Side-chain swaps in a minibinder against CheD

The binder covered a surface made mostly of loops, with a few helical residues, on the probable chemoreceptor glutamine deamidase CheD from Chlorobium sp. N1. All structures were computed, and every effect on binding was judged from a predicted interface, not measured.

Target: MTGMMIQPQQTVVYTGEVATTRSGEILISSPLGSCIAICAYCPGNRVGGLAHVMLPGHPPSAATTDRNRYAGHALKTLLNDMREKGAEPETLRVCLIGGANVLKREHDTIHIDNLHSLTAILENAGIPVCCSSTGGFERMIARLDTQNGILFQSIGNSPETRLFDFHSTH

Starting binder, 79 residues: MEIKTKEELEEMTLEEKKDRMREFYKILSTDPNLEIILEELQQHLYFFLSNAADEEDKKKKYKEYIVFLQELLKEIRKQ

The predicted pose of the binder on its target:
């Protein structure tokens, strides 16, 4: 190794996890099959968050662990953590990535249930979805550059592409 | 690889069970994205269990999940 480059901090967000930052780090999902990444950003304060949602709906009342695996609780955690870092709810922008049928089974429904549930939960919370890259048959990876407010994705073995700029105007 | 009943599996030695699990792993890993397949299968398990009404129904959901795994194996073998 002949040189050292300064790299932004990276945090990998695994299945059922939620991460937020106001320090400009990179939030990157582990591979997304039927799971959906909620990629959230508030441009004014540069507060970003990523939730790796595994299951539709809300955790059963008896569940005492792993509640962030469920769409409803994951969103609640994401929003609360971002608010604690200074995010204002009215400036929040959200994108969705994932929800693929990676087993390629015609009758598999979990990816559909995840998308429908999360969409309904976001609508009920009054949170518009700015961009979605969901469906298909290949795993995806979401990468949120919170320093610049830019969301990237990779699909299967294809090169990473820019999906959305959170600083973009209406 | 032969689909076995629950009773047949209980009669197998520990080493035979381990060999069978290695066979399942090998068959399931024919997809170059092995990590995503294993995570997807765990996600399906949690999905089945999240729909259980009580502990008795949870036992039934485990059986349904095993049936799902066997059907997936049959689909893989047809390709």
């Amino acid at each position: 190794m002949t040189g050292m480059m300064i790299q932004p901090q990276q945090t990998v967000v695994y299945t059922g996890e939620v991460a937020t930052t106001r320090s400009g780090e990179i939030l990157i999902s582990s591979p997304l099959g039927s799971c959906i990444a909620i990629c959230a950003y508030c441009p004014g304060n540069r507060v970003g968050g990523l939730a790796h949602v595994m299951l539709p709906g809300h955790p059963p009342s008896a569940a005492t662990t792993d509640r962030n695996r469920y769409a409803g609780h994951a969103l609640k955690t994401l929003l609360n953590d971002m608010r604690e870092k200074g995010a204002e709810p009215e400036t929040l922008r959200v994108c969705l990535i994932g929800g693929a049928n990676v087993l390629k089974r015609e009758h598999d429904t979990i990816h559909i249930d995840n998308l429908h549930s999360l969409t309904a939960i976001l609508e009920n919370a009054g949170i518009p979805v700015c961009c979605s890259s969901t469906g298909g048959f290949e795993r995806m990876i979401a990468r949120l550059d919170t320093q610049n407010g830019i969301l990237f994705q990779s699909i299967g073995n294809s090169p990473e592409t820019r999906l959305f700029d959170f600083h973009s105007t209406h | 690889m032969e689909i076995k009943t629950k009773e047949e599996l209980e009669e197998m030695t520990l080493e035979e069970k381990k060999d069978r699990m290695r066979e399942f792993y090998k068959i399931l890993s024919t997809d170059p994205n092995l990590e995503i397949i294993l995570e997807e299968l765990q996600q399906h398990l949690y999905f089945f269990l999240s729909n259980a009404a009580d502990e008795e129904d949870k036992k039934k959901k485990y059986k349904e999940y095993i049936v799902f795994l066997q059907e997936l194996l049959k689909e893989i073998r047809k390709q």

The binder's third helix lay across nonpolar side chains and polar groups, including the target's Pro31, Ser34, Met54 and Leu103, while its fourth helix reached the target's Arg105. Each round swapped binder residues in the incumbent, the best design so far, initially the starting binder.

Round 1. Swapping Ile36 to Gln, Leu41 to Pro and Leu72 to Phe gave a design that greatly underperformed in silico. No reliable complex emerged. Ile36 had rested against the target's Pro31, Gly33 and Arg139, Leu41 against Leu103, and Leu72 against Arg105. Lost nonpolar contact and a proline disrupting the third helix were both plausible causes.

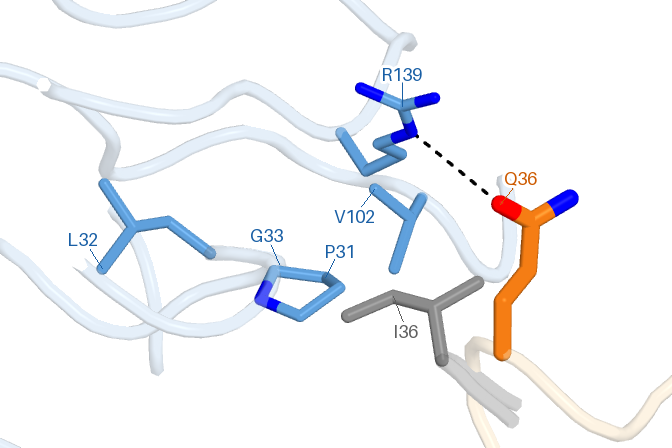
Ile36 to Gln beside the target's Pro31, Gly33 and Arg139, with the old side chain gray, the new one orange and target residues blue. In every panel, a dashed line is a polar contact in that particular model; the text counts only contacts that most of the models share.

Round 2. Gln43 to Lys with Tyr46 to Asn performed about level with the incumbent and was not kept. Lys43 traded a hydrogen bond to the target's Met54 backbone for one to Thr15. Asn46 lost the tyrosine's contacts with the target's Met54, Leu55 and Arg69. New contacts from the binder's Glu64 and Tyr65 to the target's Arg105 may have compensated.

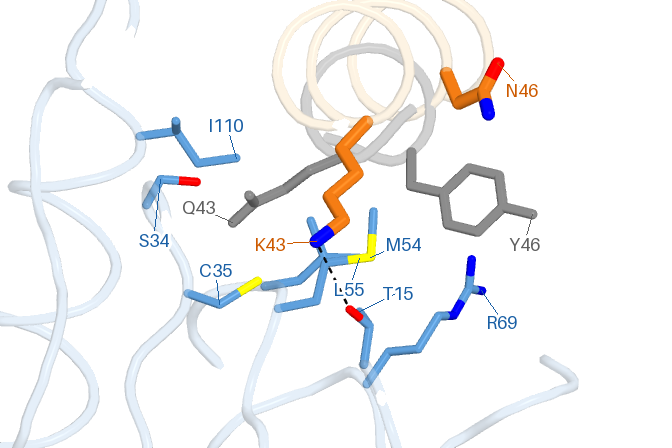
Gln43 to Lys and Tyr46 to Asn near the target's Thr15, Met54 and Arg69.

Round 3. With His44 to Gln and Phe68 to Leu, the design outperformed in silico and became the incumbent. Gln44 preserved the hydrogen bond to the target's Asp108 and contact with Ile110. The smaller Leu68 left the target's Leu103 but stayed against Arg105, whose salt bridge moved from the binder's Glu75 to Glu64. Neither swap could be credited alone.

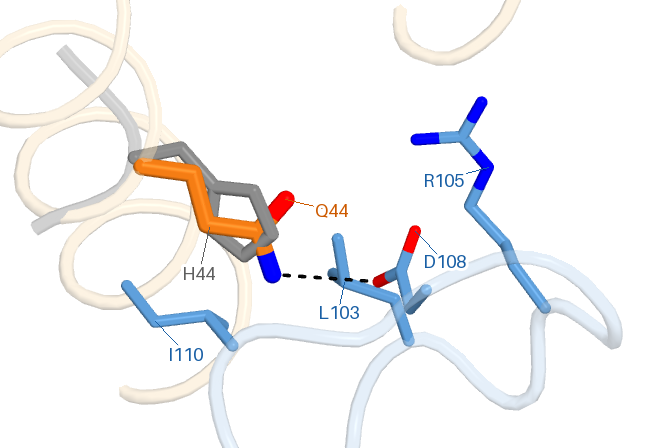
His44 to Gln near the target's Asp108 and Ile110.

Round 4. Ile36 to Phe, alone, underperformed by a wide margin. Isoleucine had nestled among the target's Pro31, Gly33, Val102 and Arg139; with phenylalanine, the binder could not be placed confidently. The larger ring presumably fitted poorly in this version of the interface.

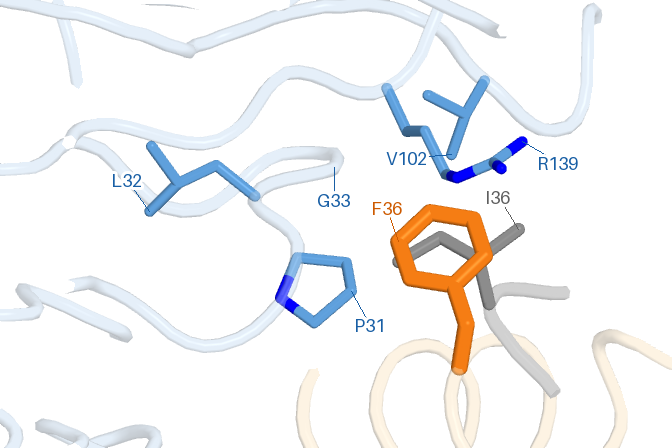
Ile36 to Phe among the target's Pro31, Gly33, Val102 and Arg139.

Round 5. The pairing of Ile36 to Leu and Phe47 to Lys underperformed the incumbent in silico. Leu36 retained only the target's Arg139. Lys47 formed a salt bridge with the target's Asp113 and still touched Ile110, but left Leu55 and Pro56. The charge pair apparently did not repay the nonpolar contact lost at both positions.

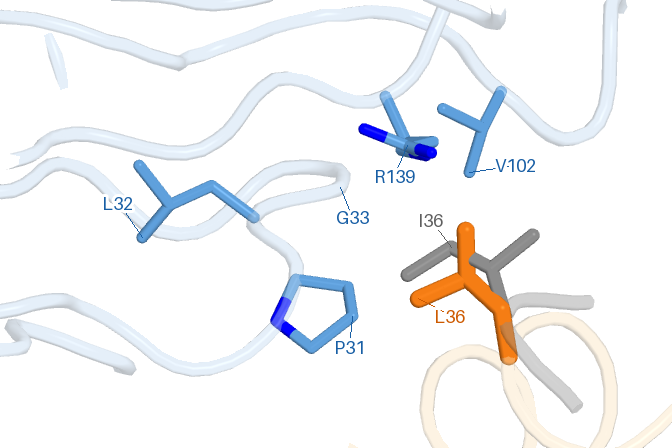
Ile36 to Leu near the target's Pro31, Val102 and Arg139.

Round 6. Leu41 to Ile outperformed in silico and was carried forward. Both isomers touched the target's Leu103, but now the binder's Leu68 did too, and Gln44 hydrogen-bonded to the target's Arg105. Branching nearer the backbone may have let neighbouring side chains settle more closely.

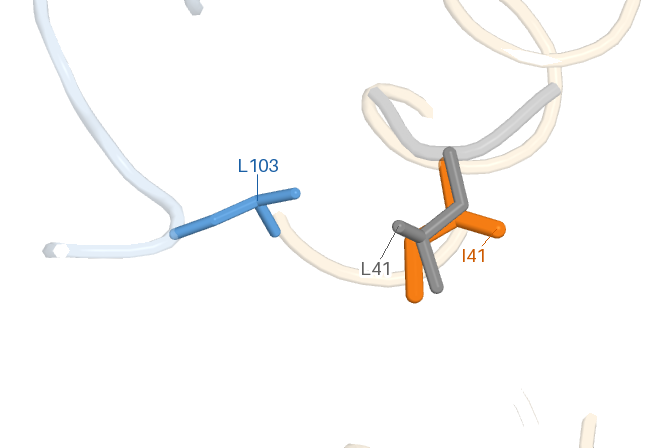
Leu41 to Ile against the target's Leu103.

Round 7. Ile37 to Leu plus Glu40 to Ser left the design far behind in silico. Leu37 added the target's Val102 to its Leu103 contact. Glu40 had hydrogen-bonded to both side chain and backbone of the target's Ser34 while lying against Val102 and Leu103. The shorter serine missed that backbone and Val102, a likely cost, and the binder's Gln44 also lost its hydrogen bonds.

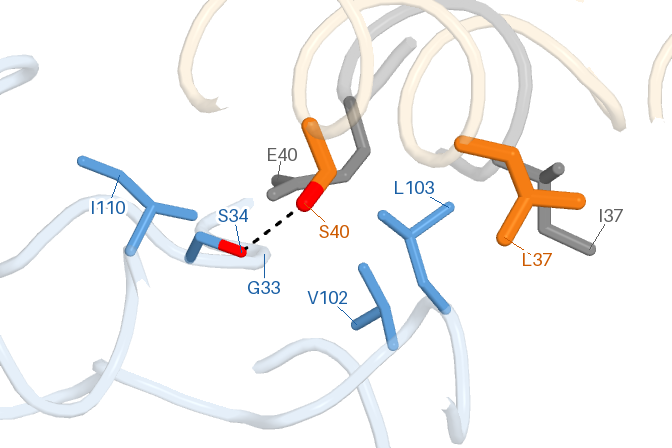
Glu40 to Ser and Ile37 to Leu near the target's Ser34, Val102 and Leu103.

Round 8. Glu40 to Pro and Glu64 to Arg together underperformed heavily, leaving no trustworthy pose. Proline could not reproduce the hydrogen bonds to the target's Ser34 and probably strained the helix. Arg64 put a positive charge where glutamate had paired with the target's Arg105.

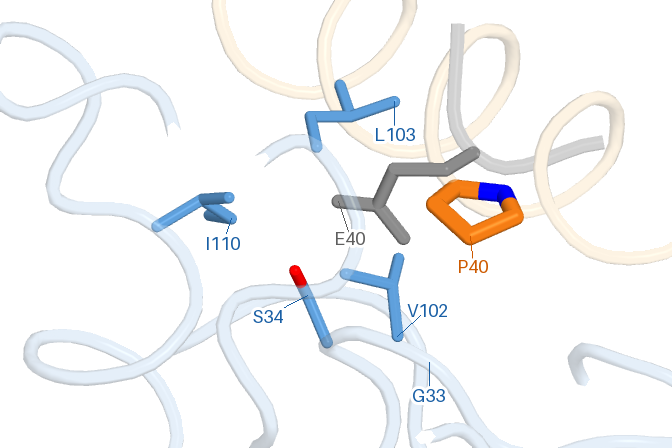
Glu40 to Pro near the target's Ser34, Val102 and Leu103.

Round 9. After Ile36 to Asn, Glu64 to Met and Leu68 to Ala, the design fell far short in silico, and its placement was uncertain. The swaps made a nonpolar contact near the target's Pro31 polar, removed the charge facing Arg105 and shortened a side chain touching Leu103. Any could have contributed.

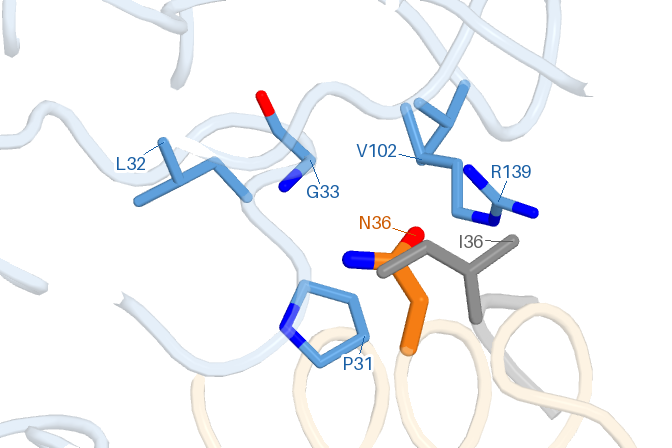
Ile36 to Asn near the target's Pro31, Gly33 and Val102.

Round 10. Ile37 to Tyr, Glu40 to Leu and Ile41 to Leu severely underperformed, with no dependable binding mode predicted. All three positions had touched the target's Leu103. Tyrosine may have crowded it, Leu40 had no polar group for the target's Ser34, and Leu41 undid round 6.

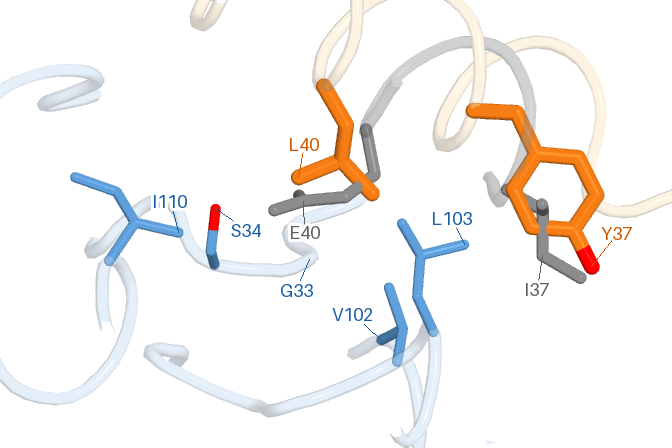
Glu40 to Leu and Ile37 to Tyr near the target's Ser34 and Leu103.

Round 11. A design carrying Asn33 to Leu and Glu39 to Ile greatly underperformed in silico. Neither original residue had a steady contact in the incumbent, and only Ile39 gained one, with the target's Thr15. The binder's Ile36, Ile37 and Glu40 each lost contacts, suggesting that this end of the helix sat less well.

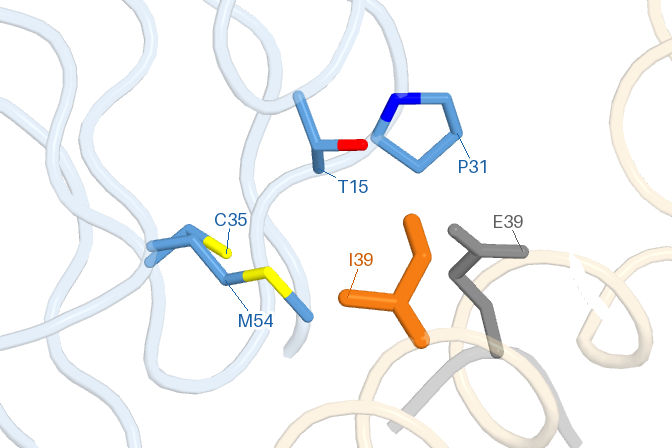
Glu39 to Ile beside the target's Thr15.

Round 12. Glu40 to Phe, Phe47 to Tyr and Glu64 to Asp underperformed sharply, and the modelled binder shifted. Phe40 touched the target's Leu103 and Arg105 but gave up the Ser34 hydrogen bonds, while the shorter Asp64 no longer paired with Arg105. These losses probably outweighed Tyr47's added contact with the target's Pro56.

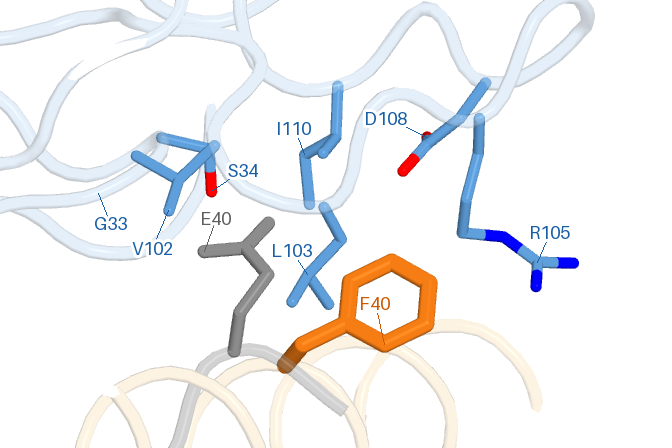
Glu40 to Phe near the target's Ser34, Leu103 and Arg105.

Round 13. Combining Ile36 to Phe, Ile41 to Val and Phe47 to Tyr outperformed in silico, giving a new incumbent. Phe36 kept isoleucine's partners and added the target's Leu32, and Val41 still touched Leu103. Tyr47 lay against the target's Leu55, Pro56 and Ile110 and hydrogen-bonded to Asp113, while the binder's Phe48 gained contact with Asp108. Given round 4, the ring at 36 seemed to depend on changes at 41 or 47, though no swap was isolated.

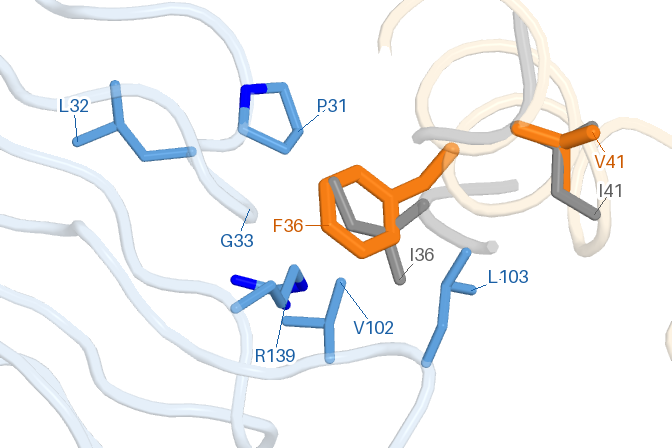
Ile36 to Phe and Ile41 to Val near the target's Pro31, Leu32 and Leu103.

Round 14. Ser50 to Leu with Gln70 to Leu underperformed substantially in silico. Neither position had held a steady contact, and Leu50 merely grazed the target's Tyr70. The binder's Tyr46 lost its hold on the target's Leu55 and Arg69, but the contacts did not explain so large a drop.

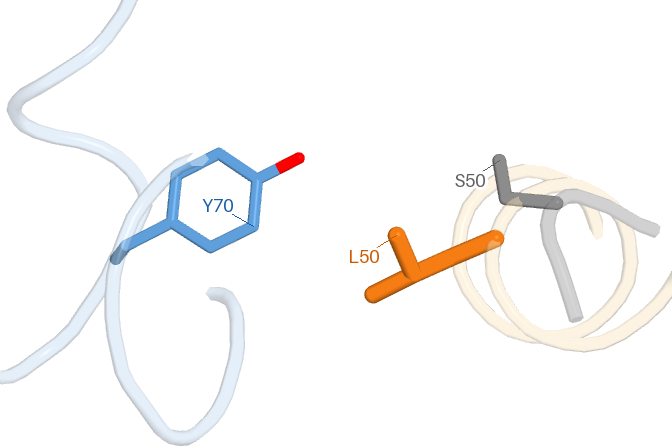
Ser50 to Leu near the target's Tyr70.

Round 15. The single swap Tyr65 to Asp put the design far below the incumbent in silico. Tyrosine had both leaned on and hydrogen-bonded to the target's Arg105. Aspartate made no lasting contact despite its complementary charge, and the binder's Val41 and Gln44 left the target's Leu103. Reach and ring surface seemed to matter more here than charge.

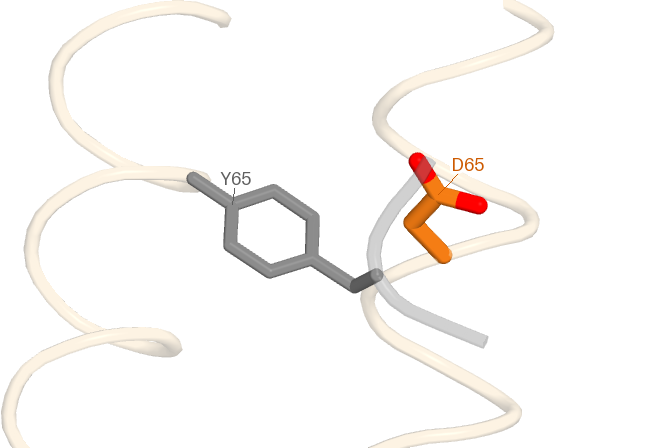
Tyr65 to Asp, with the old binder laid onto the new pose.

Round 16. With Pro32 to Lys and Phe48 to Lys, the design underperformed drastically. Binder position 32 stayed clear of the target. Phe48 had rested on the target's Asp108 and Thr109, whereas lysine engaged neither, and several binder contacts with Leu103 disappeared. Losing the ring was a plausible cause, though so was altering the helix's start.

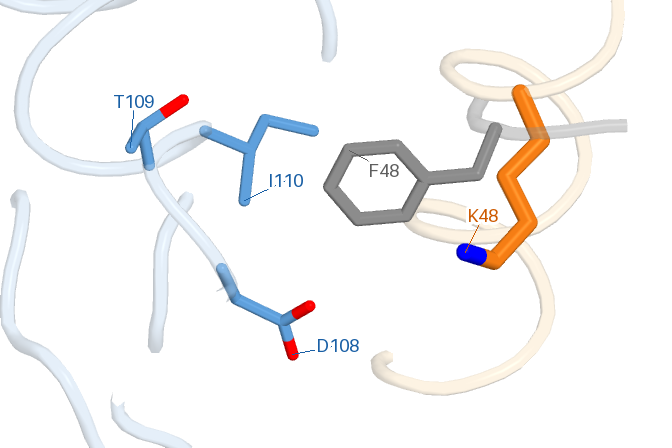
Phe48 to Lys near the target's Asp108 and Thr109.

Round 17. Thr30 to Lys roughly matched the incumbent in silico and was not adopted. This binder loop position had no steady target contact with either residue, consistent with the lack of effect.

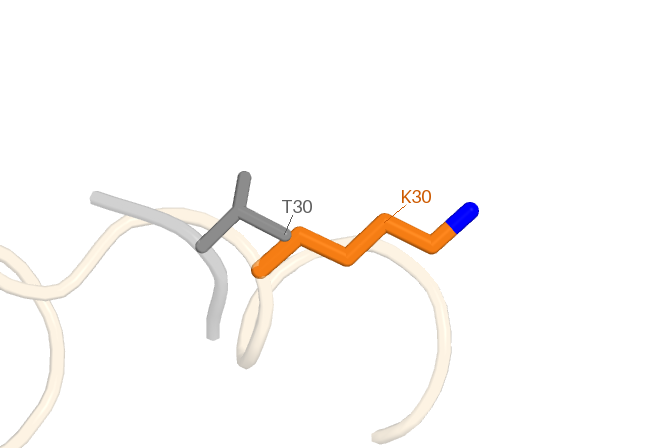
Thr30 to Lys, with no target residue close enough to be drawn.

Round 18. Leu68 to Val and Gln70 to Leu greatly underperformed in silico. The shorter Val68 touched the target's Arg105 instead of Leu103, and the binder's Tyr46 and Phe48 lost contacts. Leu70 remained away from the target, but its presence in round 14 as well left the blame unresolved.

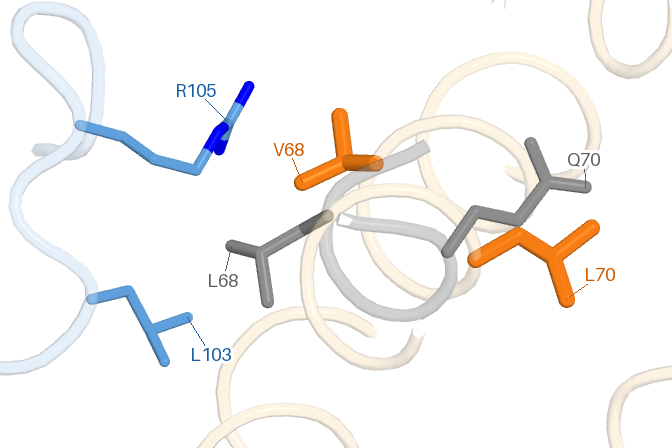
Leu68 to Val and Gln70 to Leu, with the target's Leu103 and Arg105.

The best design came from round 13. It carried Phe36, Val41, Gln44, Tyr47 and Leu68, had a confidently predicted interface and far outperformed the starting binder in silico.

Final binder: MEIKTKEELEEMTLEEKKDRMREFYKILSTDPNLEFILEEVQQQLYYFLSNAADEEDKKKKYKEYIVLLQELLKEIRKQ

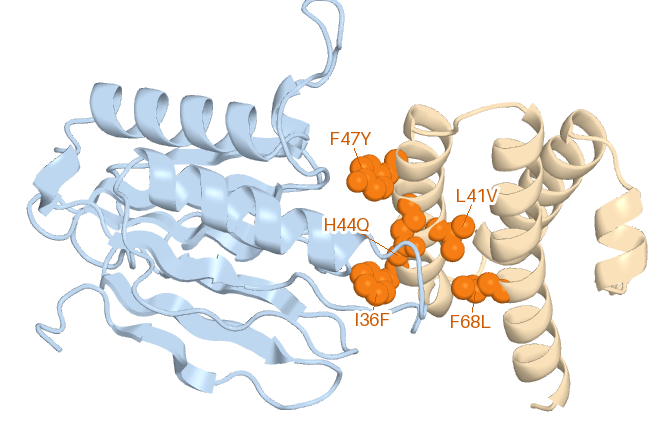
The final complex, with the target pale blue, the binder pale orange and side chains differing from the start as orange spheres.

On this target, the predictions favored a third helix with glutamate at binder position 40, hydrogen-bonding to the target's Ser34, and compact nonpolar residues at 37 and 41 against Leu103. Position 36 suited isoleucine or, in the final setting, phenylalanine near the target's Pro31. The best design also had Gln44 and Tyr47 against the target's Ile110, the tyrosine reaching Asp113, and Phe48 against Asp108 and Thr109. On the fourth helix, the predictions favored Leu68 near the target's Leu103, and Glu64 and Tyr65 facing Arg105. They disfavored aspartate at 65 and, although tested only in combinations, replacing Glu40, prolines within the third helix, polar residues at 36, lysine in place of the rings at 47 and 48, and added hydrophobic residues at the margins.